Interviewer: The target is a DUF5615 family PIN-like protein from Chloroflexota: MSAPRFLFDVHLHKEAARQLRLKGIDVLHVGDIDLQDAPDSQIMAYAIQDGRAMVTCDEGYARFHYTFAEQDITHYGIVYFRMEDQCQSISIIVREIETIAKAAADAADLQDQLWRVSL

The starting nanobody, numbered sequentially, is: QVQLVESGGGLVQAGDSLRLSCAASGRTFIFVSMGWFRQALGKEREFVAVIGPIPSTTYYTDSVKGRFTISRDNAKNTVYLQMNSLKPEDTAVYYCARIKRWRGDRPISESEVAYWGQGTQVTVSS

In silico complex, binder last:
């Protein structure tokens, strides 16, 4: 049993990742691993290899979920913020990811799931 | 539908090298681990090597470490097995495999394979 881990896409603020790390949540930002300019598919492949839930505001990542389900490809979660203004808010991102991390006491709770944030 | 097509098998002499290729269909290759298994006549299919997506991590069965190298070219949707210093005991049908789940540092069982290729024969004469 292990806590969920996260990868933030380029459009989420690095400051949100930093605040979550201070709360003991394992969060990487694509800028931390020099993937900020990579195609979405390469970023998503990294998340899968490193066992991280992908956190994004890009509907393209939500569409990966359905492709993966069709082809029996395991992923470790996709957290999709539907509203652009939510995506730009550090406080909303920190609150929602902390809530998800606490609610999913086990990383398996996020495996193969698309979590649509519905504030 | 996923299809895996192996090529590059053949008859070689002990000490020779051979490179196997496995072309995968579809646009999801970049997301998955890929592996090679082999089956010698009268034996069970055994794990040979596995490679993860990006960044690539590899793992090998002990009998091939230092001689075989697994690699992948995501632009071509292809995984390779470079086999050097071949021995008669490497004689087998080699199968490409698409893996359900793997993140490194362990071998793979057949139960973790989602899709198999049809296999390519490698014969190493003494």
């Amino acid at each position: 049993m292990s806590a969920p881990r996260f990868l933030f896409d380029v459009h989420l603020h690095k400051e949100a990742a930093r605040q979550l790390r201070l709360k003991g949540i394992d969060v990487l930002h694509v800028g931390d691993i020099d993937l900020q300019d990579a195609p979405d598919s390469q970023i998503m492949a990294y998340a899968i290899q490193d066992g991280r839930a992908m956190v994004t505001c890009d509907e393209g990542y939500a569409r990966f979920h359905y492709t993966f389900a069709e082809q029996d490809i395991t992923h470790y979660g996709i957290v999709y913020f539907r509203m652009e203004d939510q995506c730009q808010s550090i406080s909303i991102i920190v609150r929602e990811i902390e809530t998800i991390a606490k609610a999913a006491a086990d990383a398996a709770d996020l495996q193969d799931q698309l979590w649509r944030v519905s504030l | 539908q996923v299809q895996l097509v192996e090529s590059g098998g053949g008859l070689v002499q002990a000490g020779d090298s051979l490179r196997l290729s496995c072309a995968a269909s579809g646009r999801t290759f970049i997301f998955v681990s890929m592996g090679w298994f082999r089956q010698a006549l009268g034996k069970e299919r055994e794990f040979v090597a596995v490679i993860g997506p990006i960044p690539s991590t590899t793992y090998y069965t002990d009998s091939v470490k230092g001689r075989f190298t697994i690699s992948r070219d995501n632009a071509k949707n292809t995984v390779y097995l470079q086999m050097n210093s071949l021995k008669p005991e490497d004689t087998a049908v080699y199968y490409c495999a698409r893996i359900k789940r793997w993140r490194g540092d362990r071998p793979i069982s057949e139960s973790e394979v989602a899709y198999w290729g049809q296999g390519t024969q490698v014969t190493v004469s003494s």

Designer: All structures and effects on binding here are inferred by computation, not observed.

Interviewer: What does P55G, in the binder's CDR2, do?

Designer: It is predicted to bind better. The starting nanobody has no reliable pose, whereas now the backbone of G55 hydrogen-bonds to target Q49. Glycine offers flexibility and a backbone NH that proline lacks, which may help. This becomes the working design.

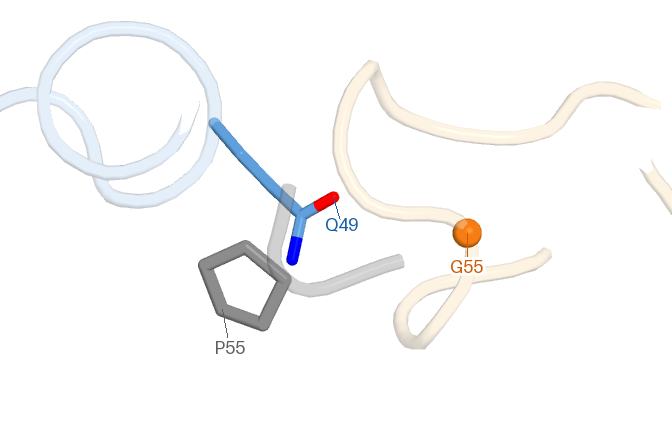
P55G near target Q49, with the old binder laid onto the new pose, the old side chain gray, the new orange and target residues blue. These views use one predicted model apiece and draw its polar contacts as dashes; only those that persist from model to model count as bonds in the text.

Interviewer: And I54L, next door?

Designer: That ranks higher and is kept. Both side chains lie against target A45, Y46 and Q49, with a backbone hydrogen bond to Q49, while binder G55 loses its bond. The contacts don't explain the gain.

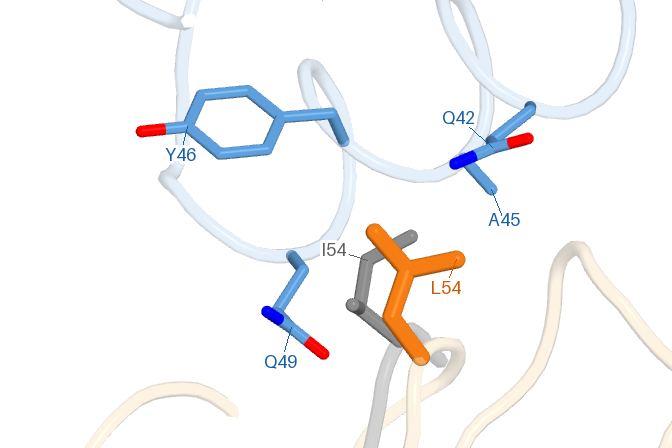
I54L with target Q42, A45, Y46 and Q49.

Interviewer: What about P53L in the same loop?

Designer: A large predicted loss, so proline stays. P53 touches only target Q49; leucine adds A45, I48 and a backbone hydrogen bond to Q49. But binder L54 and S56 lose their bonds to Q49, suggesting that proline's rigid ring keeps the loop in shape.

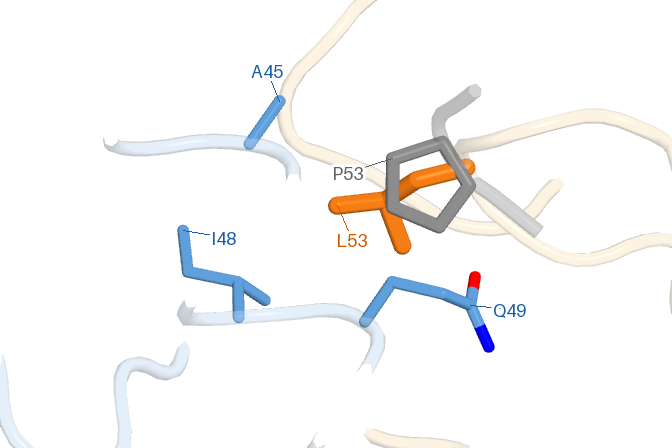
P53L with target A45, I48 and Q49.

Interviewer: How does R103L, in CDR3, fare?

Designer: It is computed to be favorable and joins the working design. The arginine hydrogen-bonds to the backbone of target D50 but sits near target R5, another positive charge. Leucine gives up that bond and keeps the contacts with target G51 and Y76, probably relieving repulsion. Binder R98 also gains a hydrogen bond to target Q71's backbone.

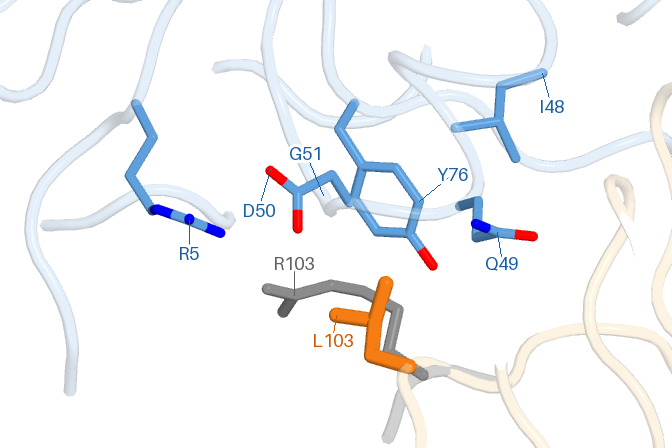
R103L with target R5, I48, Q49, D50, G51 and Y76.

Interviewer: What happens with L54R?

Designer: It ranks far lower and is dropped. Leucine covers target A45, Y46 and Q49, while arginine leaves no dependable pose. A long, charged side chain probably suits this partly nonpolar helix surface poorly.

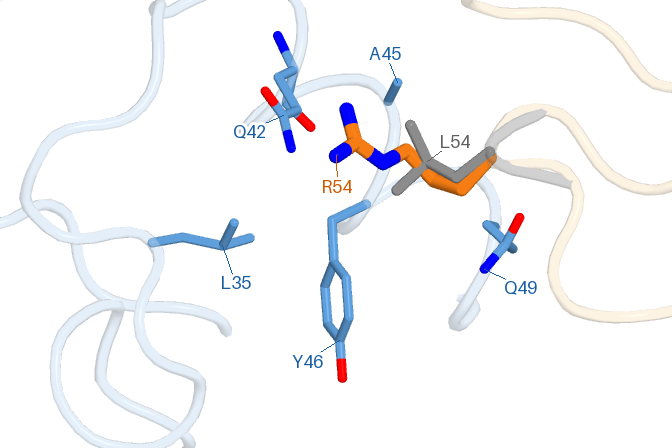
L54R laid onto the earlier design's pose, with target L35, Q42, A45, Y46 and Q49.

Interviewer: And S56A, K100P and L103F together?

Designer: That design is predicted to bind much worse, so none is kept. Its pose is uncertain. Alanine lacks the hydroxyl with which S56 can bond to target Q49, proline could disturb K100's backbone bond to target T74, and phenylalanine adds bulk by target G51 and Y76. Their effects can't be separated.

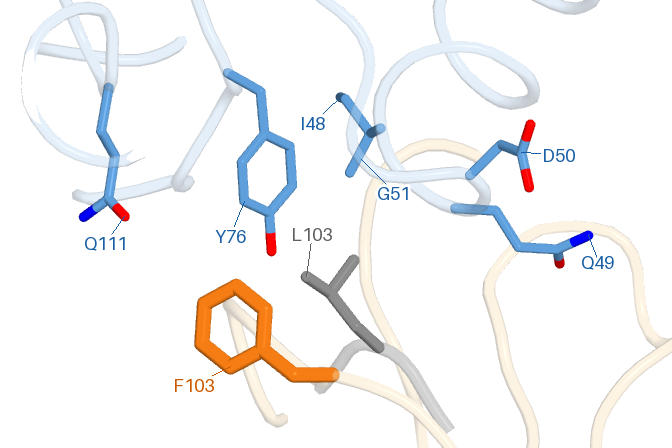
L103F with target I48, Q49, D50, G51, Y76 and Q111.

Interviewer: What does P53V do?

Designer: It is computed to be strongly unfavorable, and the working design stands. Valine retains the contact with target Q49, adding a backbone bond to it and a contact with A45, but binder I30 comes away from A45. As with leucine, extra local contacts apparently can't replace proline's shape.

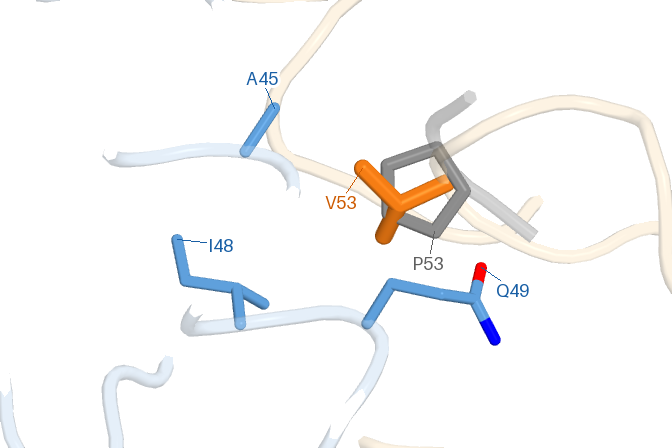
P53V with target A45, I48 and Q49.

Interviewer: How about T28K in CDR1, with L54I and L103F?

Designer: The combination ranks much lower and is set aside. Lysine still touches target I73 but loses threonine's packing and hydrogen bond with Q71. Isoleucine preserves leucine's contacts, and phenylalanine adds target D50. Binder F31 gains contact with target I73, and binder G55 and T57 bond to target Q49. Despite these additions the design falls, with no single change clearly responsible.

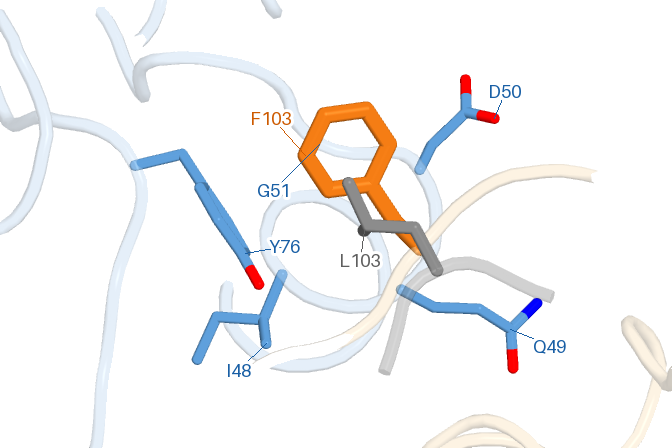
L103F with target I48, Q49, D50, G51 and Y76.

Interviewer: And P53L with K100L and R101P?

Designer: The predicted loss is large, and all three are discarded. In the working design, P53 meets target Q49, while K100's backbone and R101 engage target T74; the variant has no trustworthy pose. P53L is unfavorable alone, so the CDR3 changes can't be judged.

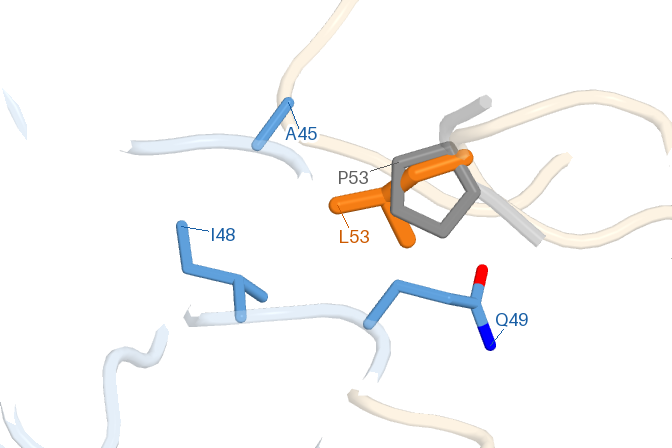
P53L with target A45, I48 and Q49.

Interviewer: What comes of L54S?

Designer: It is predicted to bind far worse, so leucine remains. No clear pose emerges. Small, polar serine presumably can't replace leucine's packing against target A45, Y46 and Q49.

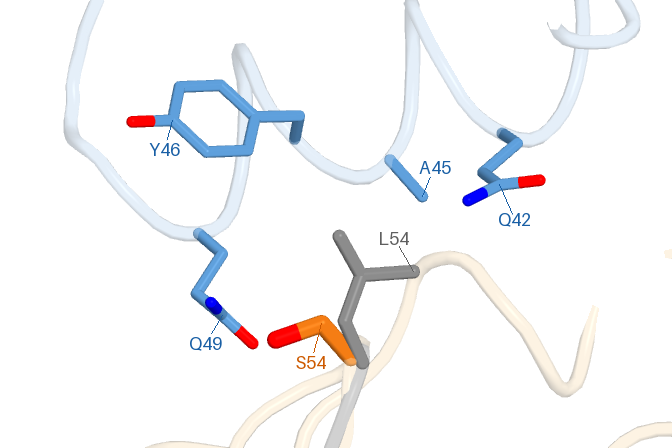
L54S laid onto the earlier design's pose, with target Q42, A45, Y46 and Q49.

Interviewer: What about T57V, R101Q and D105G?

Designer: Together they give a predicted gain and carry forward. Valine rests against target Q49, which threonine only grazes. Glutamine keeps arginine's contact with target T74, adds packing with Y76 and hydrogen-bonds to Y76 and Q111, as suits an amide that can both donate and accept. Position 105 has no consistent contact either way. The credit can't be divided.

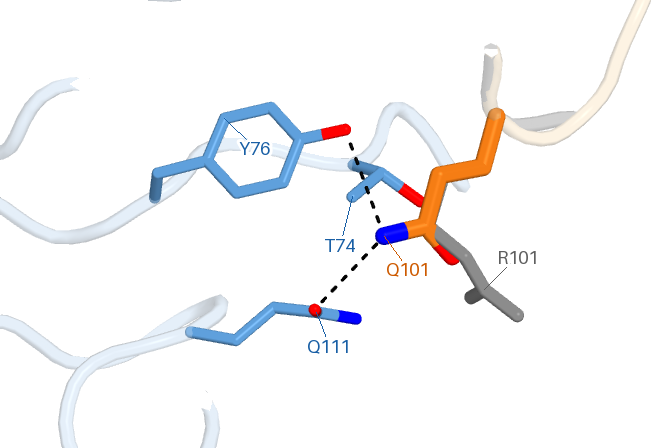
R101Q with target T74, Y76 and Q111.

Interviewer: How do T28G, G55P and E110P turn out?

Designer: This design ranks higher and becomes the working design. Glycine abandons threonine's contacts with target Q71 and only brushes I73, but binder R27 now forms a salt bridge with target E70, packs against Q71 and bonds to it through the backbone. Glycine may let CDR1 rearrange, though no design isolates it. Binder I30 loses target A45, and binder S56 its bond to target Q49. Neither new proline has a lasting contact, and the return of P55 suggests glycine isn't essential there.

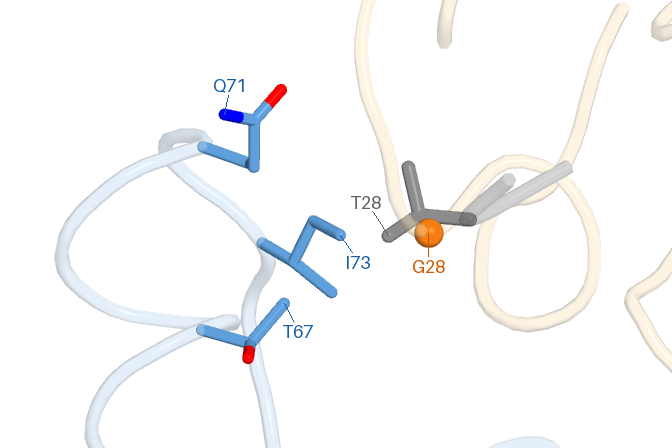
T28G with target T67, Q71 and I73.

Interviewer: And I30R, P53L and L54D?

Designer: They are computed to be highly unfavorable and aren't adopted. No convincing pose remains. Charges replace nonpolar side chains at position 30, against target S41, and at 54, against target A45, Y46 and Q49. That may be costly, but losing P53, which touches A45 and Q49, could suffice.

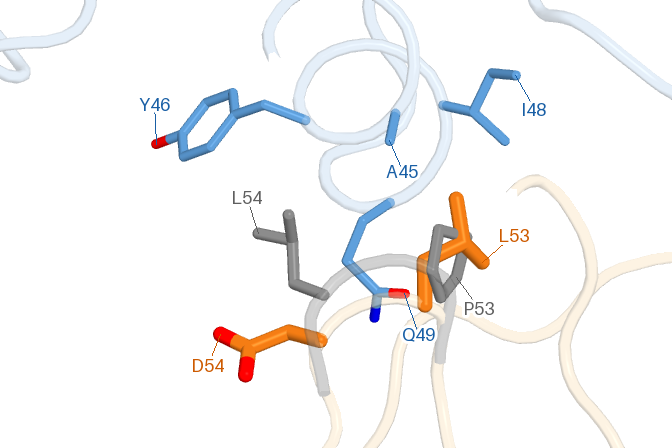
P53L and L54D with target A45, Y46, I48 and Q49.

Interviewer: What about F31Y, L54F and R98Q?

Designer: That design ranks far lower, leaving the working design unchanged. Tyrosine keeps F31's contacts with target S41, M44, A45, I48, F64 and F68, but brings a hydroxyl to a mostly nonpolar patch. F54 retains target A45 and Y46 and reaches L35, but loses Q49. Glutamine loses R98's bonds to the backbone of target Q71 and D72. Binder R27 also lets go of target E70 and Q71, although binder G28 bonds to Q71 and binder P55 meets target Y46 and Q49. Any of the three could contribute.

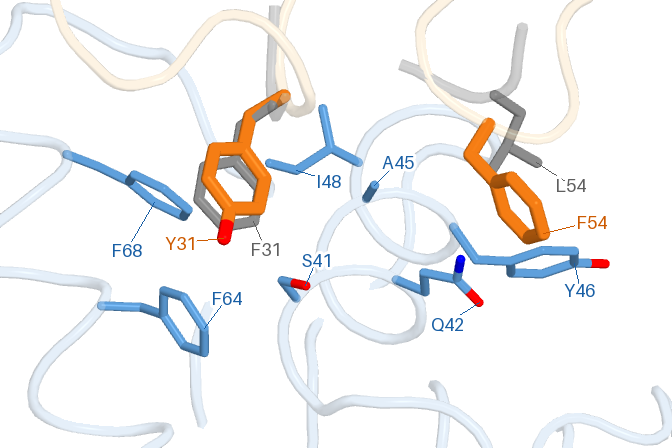
F31Y and L54F with target S41, Q42, A45, Y46, I48, F64 and F68.

Interviewer: And L54I alone?

Designer: It ranks about the same, so leucine stays. Both pack against target A45, Y46 and Q49 and keep the backbone bond to Q49. Leucine's earlier advantage seems to depend on the surrounding sequence.

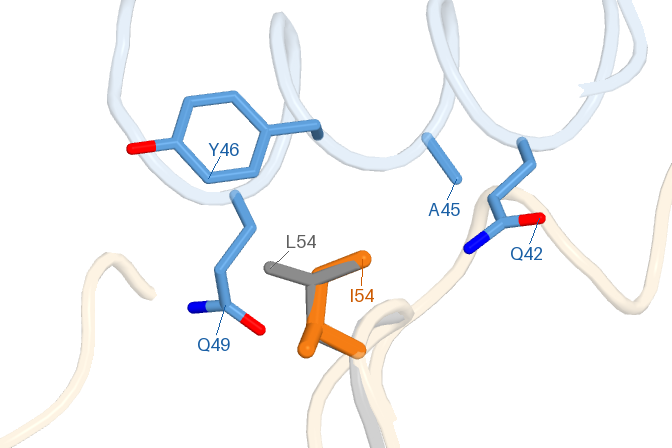
L54I with target Q42, A45, Y46 and Q49.

Interviewer: Which design is best overall?

Designer: The working design, carrying T28G, I54L, T57V, R101Q, R103L, D105G and E110P. It is predicted to bind far better than the start, with a confidently modelled interface: QVQLVESGGGLVQAGDSLRLSCAASGRGFIFVSMGWFRQALGKEREFVAVIGPLPSVTYYTDSVKGRFTISRDNAKNTVYLQMNSLKPEDTAVYYCARIKQWLGGRPISPSEVAYWGQGTQVTVSS

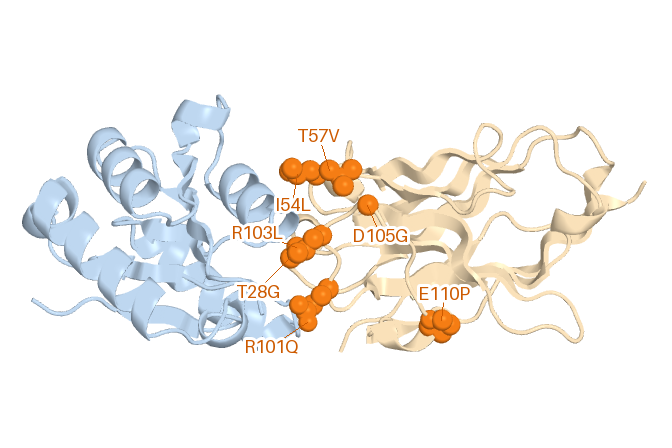
The final complex, with the target pale blue, the binder pale orange and side chains that differ from the start as orange spheres.

Interviewer: What does this target want from a binder?

Designer: The predictions favor nonpolar packing along the target helix running from S41 to Q49. Binder F31 covers a broad patch extending to target F64 and F68, flanked by binder I30. CDR2 favors proline at 53 and leucine or isoleucine at 54, with V57 against target Q49.

Polar contacts surround this patch: binder R27 pairs with target E70, binder R98 and Y115 bond to the target's Q71–D72 stretch, K100's backbone meets target T74, and binder Q101 bonds to target Y76 and Q111. Most of these positions are never changed alone, so their roles are less certain. At binder position 103, near target R5, leucine is favored over arginine.

The predictions argue against leucine or valine at 53, against arginine or serine at 54, and against assuming that more contacts make a better design.